# Shaping an antibody against a Leptospira helix-turn-helix protein

A glutamate flanked by two aspartates sits in a loop of our target, a DNA-binding helix-turn-helix protein from Leptospira. The binder facing it is an antibody Fv with a heavy chain (HC) and a light chain (LC).

Target sequence: MDITALEKKLVHIIKEERIYLDEDIRLPDVSEELGISVHQLSFFLNNHLGMNFNNYINRFRVEEAKSMLINDPSRSVVSVGIAVGFNSNSSFYKAFLKETGMSPKQFRETQTKVIHFQSSPSPTTDVPSETKLSL

Starting design: VH: EVQLVQSGAEVKKPGESLKISCKGSGYTSRFFFIGWVRQMPGEGLEWLGIILHPSSRIKYSPSFQGQVTISVDKSINTAYLHWSSLKASDTAMYFCARRDIGRPPGGESTSGLDPWGQGTLVTVSS VL: EIQMTQSPSTLSASVGDRVTITCRASQSVNLFLAWYQQKPGKAPKLLIYKTSNLHSGVPSRFSASGSGTEFTLTISGLQPDDFATYYCQQSYNGTYAFGQGTKVEIK

Predicted complex (target, then binder):
């Protein structure tokens, strides 16, 4: 089994149709599409990627949630979690914290302040500019 | 454009078998998730179940478990609803609908039923 | 098994009215609640998904809200095209159930 080819095919299947957004997608659905057993896919994920299927899928969900939190600031955190495929607010918070080190609310607040302070400089304007993000 | 086209109306007698079809046309996903909905004359919508291909996971409504069989032939993008022995109480309109999963970039999954087939009227009478 | 109850069963209204339909779940469905419109002899149409999101092409006079066990669909400024039967549907945790429907009729 070519490990690099398998990973590439797995990422393609997951991302082409963004199936990670569906709250009911399961390991058998993906393994069947890959033409391998659930045991083979689980073994690959655990031994070569170091995670189980749910954590693998949640990584893609969290990446989409990051973008949604910034690009739609009026959308509630709960709604974002549901929109990216989480069944519960608690599972969303756990996965988000695991991947980013902070809550979804903290993430949005940090990124919104950075965006606000990146306004174009004019030396004499009244528009304040100040960077709040540690980067 | 994705469309679901259902087989034509059926007139049957109690005890006969029947298999009705729901064929997808246009773009189809690698994942073919088709649900079935019953509507008895003058009544509301009732969920029958869904098949999730390619894993062939089937989730029946508890009320219909053992009364119908849901299946799919992915090679022709067609889902089926099958009765081994029809009853007069099976007289209804039957709809198929696609569970909307995953989307190309720029959209968000609704996880709702869209699109729907046009319906298949099944009449079971002596 | 989650039971979905709509109220009212039938609602009489005039063009221009504000109409509100409620849907109650026997247990929490979180935000996994959709609304459909059905006209006689036609398949249902998806209106609202995941509680409050308008499906593509749905007029902005439709809105919806709720969470957990209580949900509402509102039509602000009822139009002739809106006389139909409306269904809520839960899809929580891979299960599905419809409410019994609310028929919106001309007063």

Numbering runs sequentially along each chain, not by an antibody scheme. All structures and outcomes here are computed, and none has been tested experimentally. Each round makes replacements in the incumbent, the best design so far.

## 1. HC S29D/LC K50T

HC S29 hydrogen-bonds to target E17, while LC K50 rests against target I82 and bonds to its backbone. Does HC S29D/LC K50T help or harm binding?

It harms predicted binding severely and is dropped. The binder shifts, HC D29 has no steady partner, and LC T50 touches target S79 and I82 without the backbone bond. Repulsion between the aspartate and target E17 may contribute, but either replacement could be responsible.

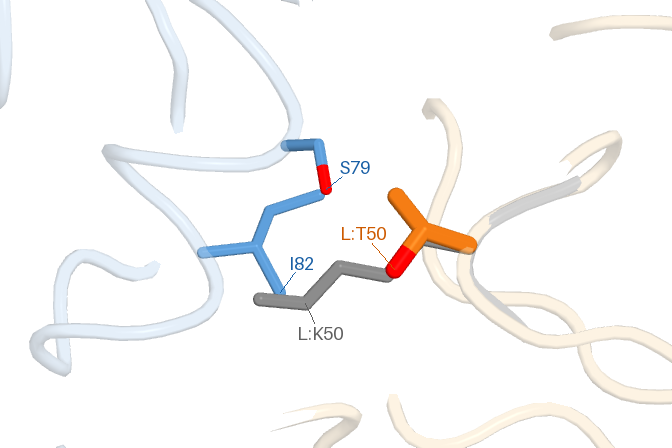
LC K50T near target S79 and I82, with the old binder overlaid on the new pose, the old side chain gray, the new one orange and target residues blue. In every panel, a dashed line is a polar contact in that particular model; the text counts only contacts that most of the models share.

## 2. HC Y27L/S111D

HC Y27 has no steady target contact, and HC S111 hydrogen-bonds to target E23. Is HC Y27L/S111D an improvement or a regression?

A large predicted regression, so the incumbent stays. HC L27 remains unengaged, while HC D111 puts a negative charge beside target E23 in place of the hydrogen bond. That mismatch is a plausible cause, though it is not tested alone.

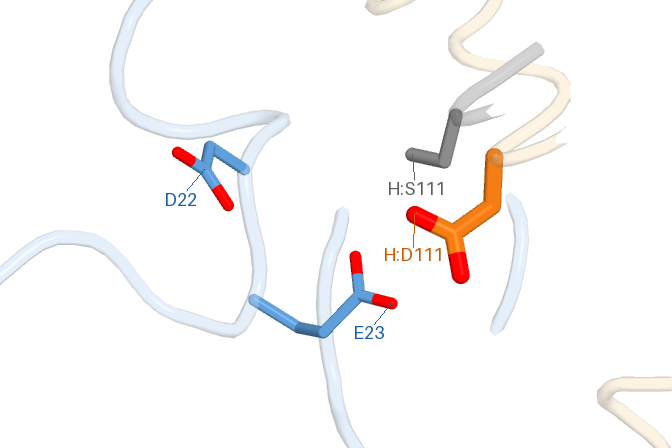
HC S111D with target D22 and E23.

## 3. HC R57Y

HC R57 forms a salt bridge with target D29, bonds to the backbone of target D24 and lies against target R26 despite their like charges. Should HC R57Y go forward?

No; it is predicted to undermine binding badly. The tyrosine only grazes target R26, and HC K59 loses its salt bridge to target D24. Arginine's charge and hydrogen-bond donors apparently suit this acidic spot.

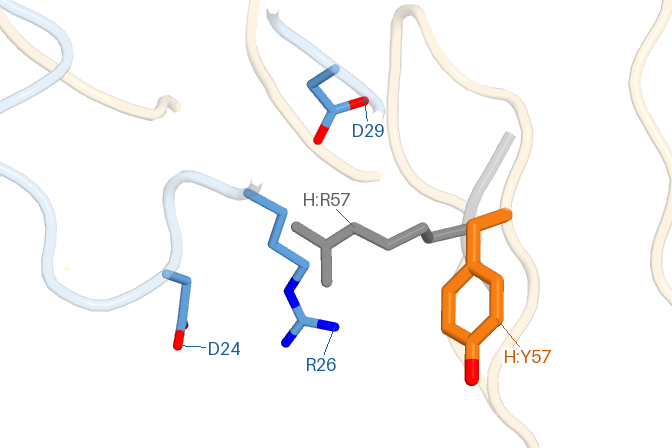
HC R57Y with target D24, R26 and D29.

## 4. HC L113F/LC S91K

HC L113 makes no lasting target contact, and LC S91 just brushes target E23. Does binding survive HC L113F/LC S91K intact?

Yes, and it is predicted to improve, making this the incumbent. LC K91 lies against target E23 and forms salt bridges with both E23 and D24, while HC F113 stays off the target. A positive charge reaching the acidic loop is the likelier explanation, although the phenylalanine could help indirectly.

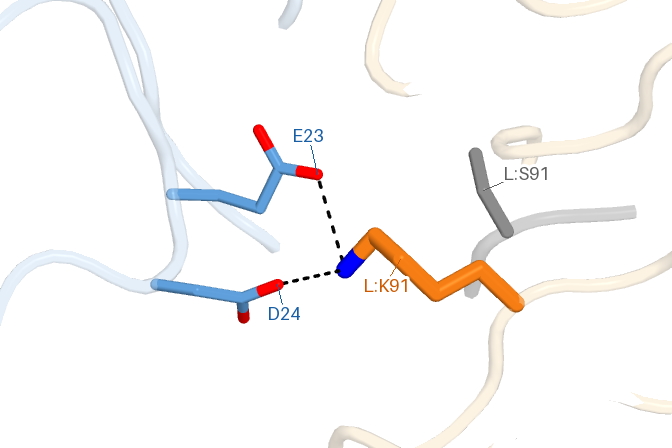
LC S91K with target E23 and D24.

## 5. HC S111A/LC K50E

HC S111 still bonds to target E23, and LC K50 leans on target I82. Is HC S111A/LC K50E beneficial, detrimental or neutral?

Detrimental in the prediction, so it is set aside. Neither new side chain holds a target contact, and the salt bridge from HC E108 to target R75 disappears. Losing the serine hydroxyl, the lysine's packing or both could account for the decline.

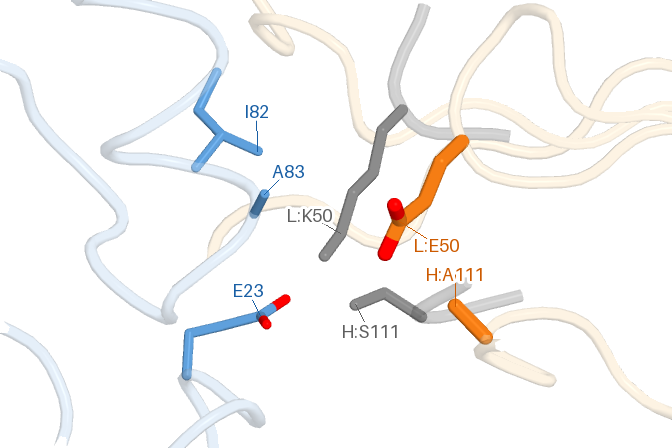
LC K50E and HC S111A with target E23, I82 and A83.

## 6. HC S55F/G106L

HC S55 sits against target D29 and hydrogen-bonds to it, whereas HC G106 hardly reaches target R18. Does HC S55F/G106L make a weaker binder?

Yes, a far weaker one as modelled, and the incumbent stands. HC F55 meets target I25 and D29 but cannot supply the hydrogen bond, and HC L106 still only skims target R18. HC R30 loses bonds to target E16 and E17, suggesting that added bulk disturbs the surrounding fit.

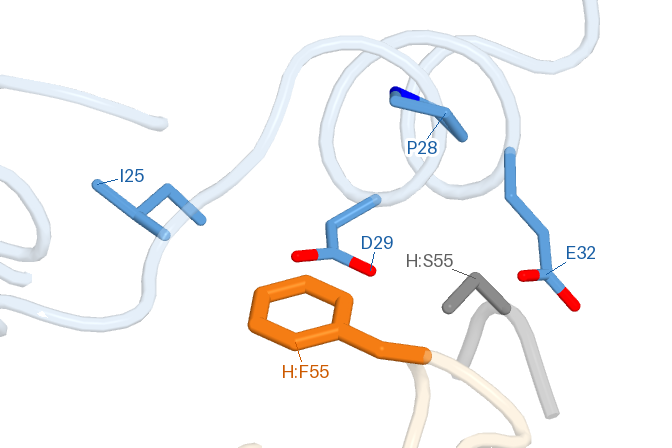
HC S55F with target I25, P28, D29 and E32.

## 7. HC S55T/S111D

These serines hydrogen-bond to target D29 and E23, respectively. Does HC S55T/S111D help or harm?

It greatly harms computed binding and is discarded. HC T55 touches target D29 and E32 without the hydrogen bond, and HC D111 has no stable contact. Both rounds containing HC S111D fare very poorly, which casts suspicion on the aspartate without isolating it.

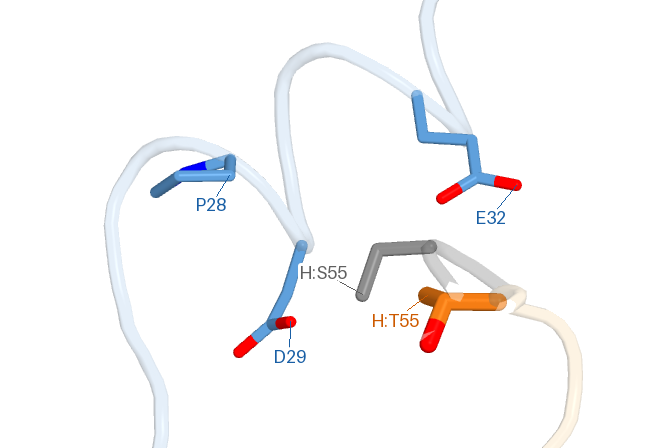
HC S55T with target P28, D29 and E32.

## 8. HC L52Q/LC G94E

HC L52 rests on target D29, and LC G94 has no regular target partner. Does HC L52Q/LC G94E improve on the incumbent or fall behind it?

It improves predicted binding and becomes the incumbent. HC Q52 keeps the contact with target D29, and LC E94 settles against target D24 despite their like charges. Nearby, HC P54 and S55 regain contact with target E33 and P28, respectively. Polar glutamine may suit an acidic neighbour better than leucine does, but the contacts do not clearly explain the gain.

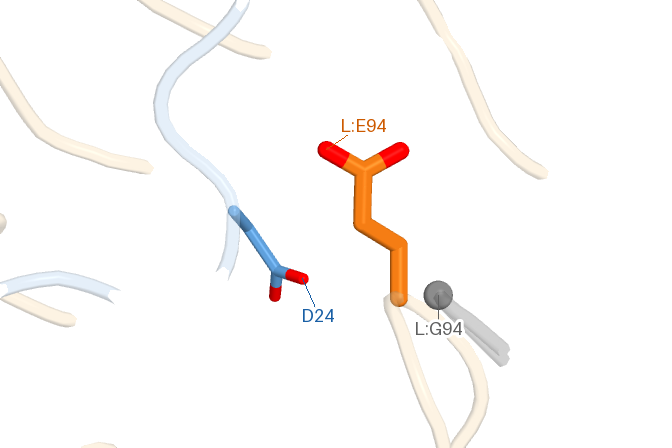
LC G94E with target D24.

## 9. LC F32L

The ring of LC F32 lies against target E23, I82 and N87. Is LC F32L worth carrying forward?

It is optional; predicted binding is about the same, and the incumbent keeps phenylalanine. Leucine retains only the contact with target E23, while LC E94 gains a salt bridge to target R26. Either the ring's other contacts matter little or the new bridge offsets their loss.

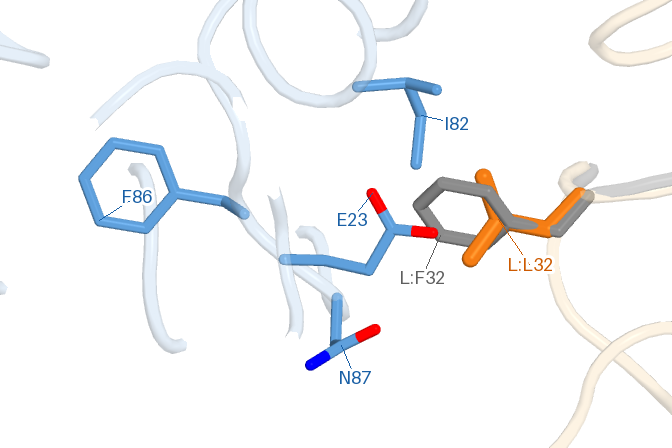
LC F32L with target E23, I82, F86 and N87.

## 10. HC S109G/LC F32E

HC S109 touches target L21, and LC F32 spans target E23, I82 and N87. Does binding come through HC S109G/LC F32E intact?

No, it is predicted to weaken, and neither replacement is kept. Glycine gives up target L21, and LC E32 presses a negative charge against target E23. Since leucine is tolerated at LC 32, repulsion or the change at HC 109 seems a likelier cause than losing the ring.

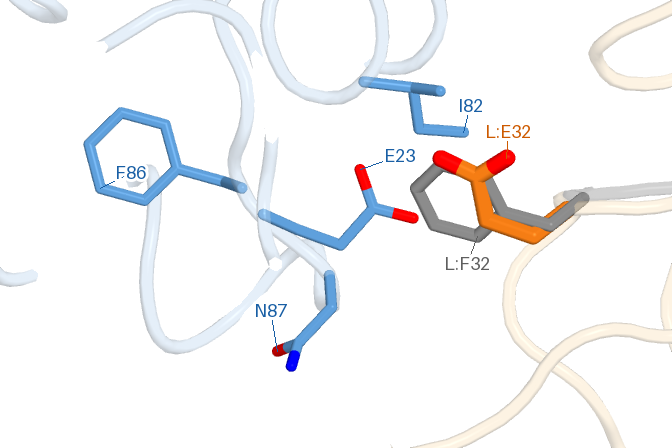
LC F32E with target E23, I82, F86 and N87.

## 11. HC S55T/R57G

HC S55 touches target P28 and bonds to target D29, while HC R57 engages target D24, R26 and D29. Would you call HC S55T/R57G beneficial, detrimental or neutral?

Detrimental to modelled binding, so the incumbent remains. This time threonine preserves the serine's contacts, but glycine keeps none of the arginine's. Together with round 3, that points to the missing arginine, which a new hydrogen bond from HC Q52 to target D29 apparently cannot make up for.

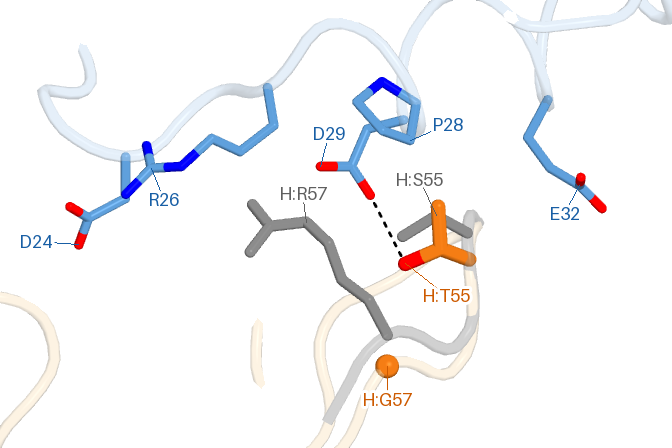
HC S55T/R57G with target D24, R26, P28, D29 and E32.

## 12. LC N30D

In the incumbent, LC N30 makes only glancing contact with target N87. Does LC N30D weaken the binder?

No, predicted binding is essentially unchanged, and asparagine stays. The aspartate merely brushes target N87 and S88, so this peripheral position probably tolerates the charge. Elsewhere, LC E94 gains a salt bridge to target R26 as HC R99 loses one to target E23.

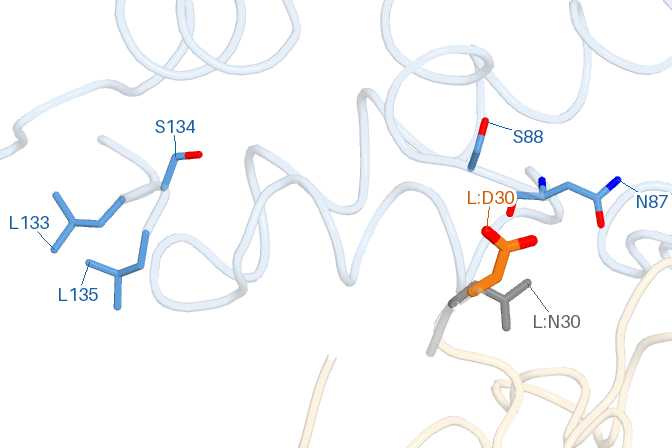
LC N30D with target N87, S88, L133, S134 and L135.

## 13. LC K91Y

LC K91 pairs its charge with target E23 and D24. Does LC K91Y help or harm binding?

It harms predicted binding sharply and is rejected. Tyrosine scarcely reaches target E23, the lysine's salt bridges vanish, and HC R57 loses its bond to the backbone of target D24. This single replacement supports the idea that the lysine drives the gain in round 4.

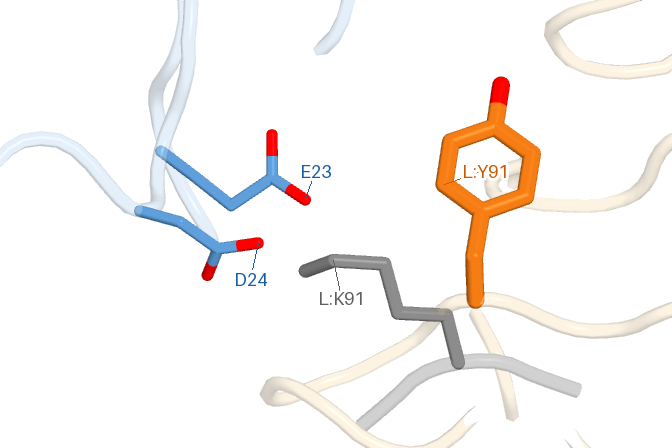
LC K91Y with target E23 and D24.

## 14. HC F33Y

HC F33 rests against target D24. Is HC F33Y an improvement or a regression?

A predicted improvement, and it is adopted. Tyrosine lies against target D22 instead and hydrogen-bonds to it, while HC R103 gains a bond to the backbone of target E16. The added hydroxyl probably gives the ring a polar partner on the acidic loop.

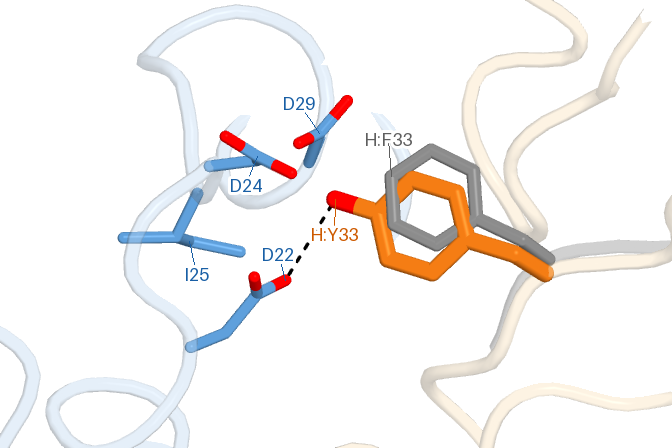
HC F33Y with target D22, D24, I25 and D29.

## What this target wants

The best design carries HC F33Y/L52Q/L113F and LC S91K/G94E. It is predicted to bind far better than the start, and its interface is modelled with confidence.

Final design: VH: EVQLVQSGAEVKKPGESLKISCKGSGYTSRFFYIGWVRQMPGEGLEWLGIIQHPSSRIKYSPSFQGQVTISVDKSINTAYLHWSSLKASDTAMYFCARRDIGRPPGGESTSGFDPWGQGTLVTVSS VL: EIQMTQSPSTLSASVGDRVTITCRASQSVNLFLAWYQQKPGKAPKLLIYKTSNLHSGVPSRFSASGSGTEFTLTISGLQPDDFATYYCQQKYNETYAFGQGTKVEIK

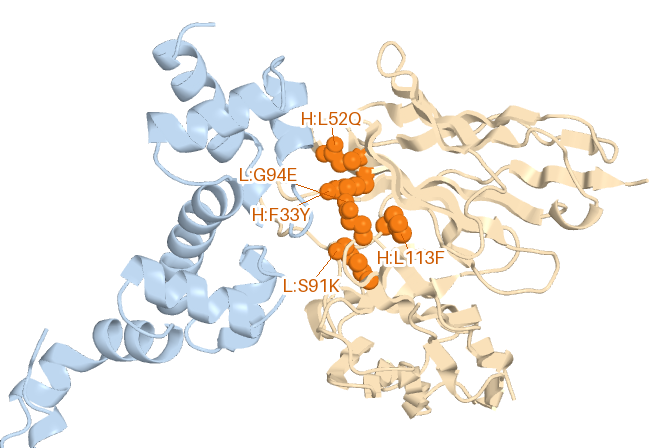
The final complex, with the target pale blue, the binder pale orange and side chains that differ from the start as orange spheres.

The predictions favor positive charges and hydrogen-bond donors around target D22, E23 and D24. Lysine at LC 91 and the untested arginine at HC 99 supply salt bridges, while tyrosine at HC 33 and serine at HC 111 supply hydroxyls. Near target D29, they favor arginine at HC 57 and a small serine at HC 55. Glutamine at HC 52 and glutamate at LC 94 are supported only as a pair.

HC R30 and F31, never varied, cover the target helices around E17 and E33. LC K50 rests on target I82 and seems worth keeping, though it is never replaced alone. LC 32 accepts phenylalanine or leucine, and LC 30 asparagine or aspartate.

The predictions disfavor tyrosine in place of HC R57 or LC K91. On the weaker evidence of paired replacements, they also discourage bulk at HC 55 and acids at HC 29, HC 111, LC 32 and LC 50. Acid is not excluded everywhere, as LC E94 within reach of target R26 shows, but the predictions generally favor meeting this target's carboxylates with a donor or a positive charge.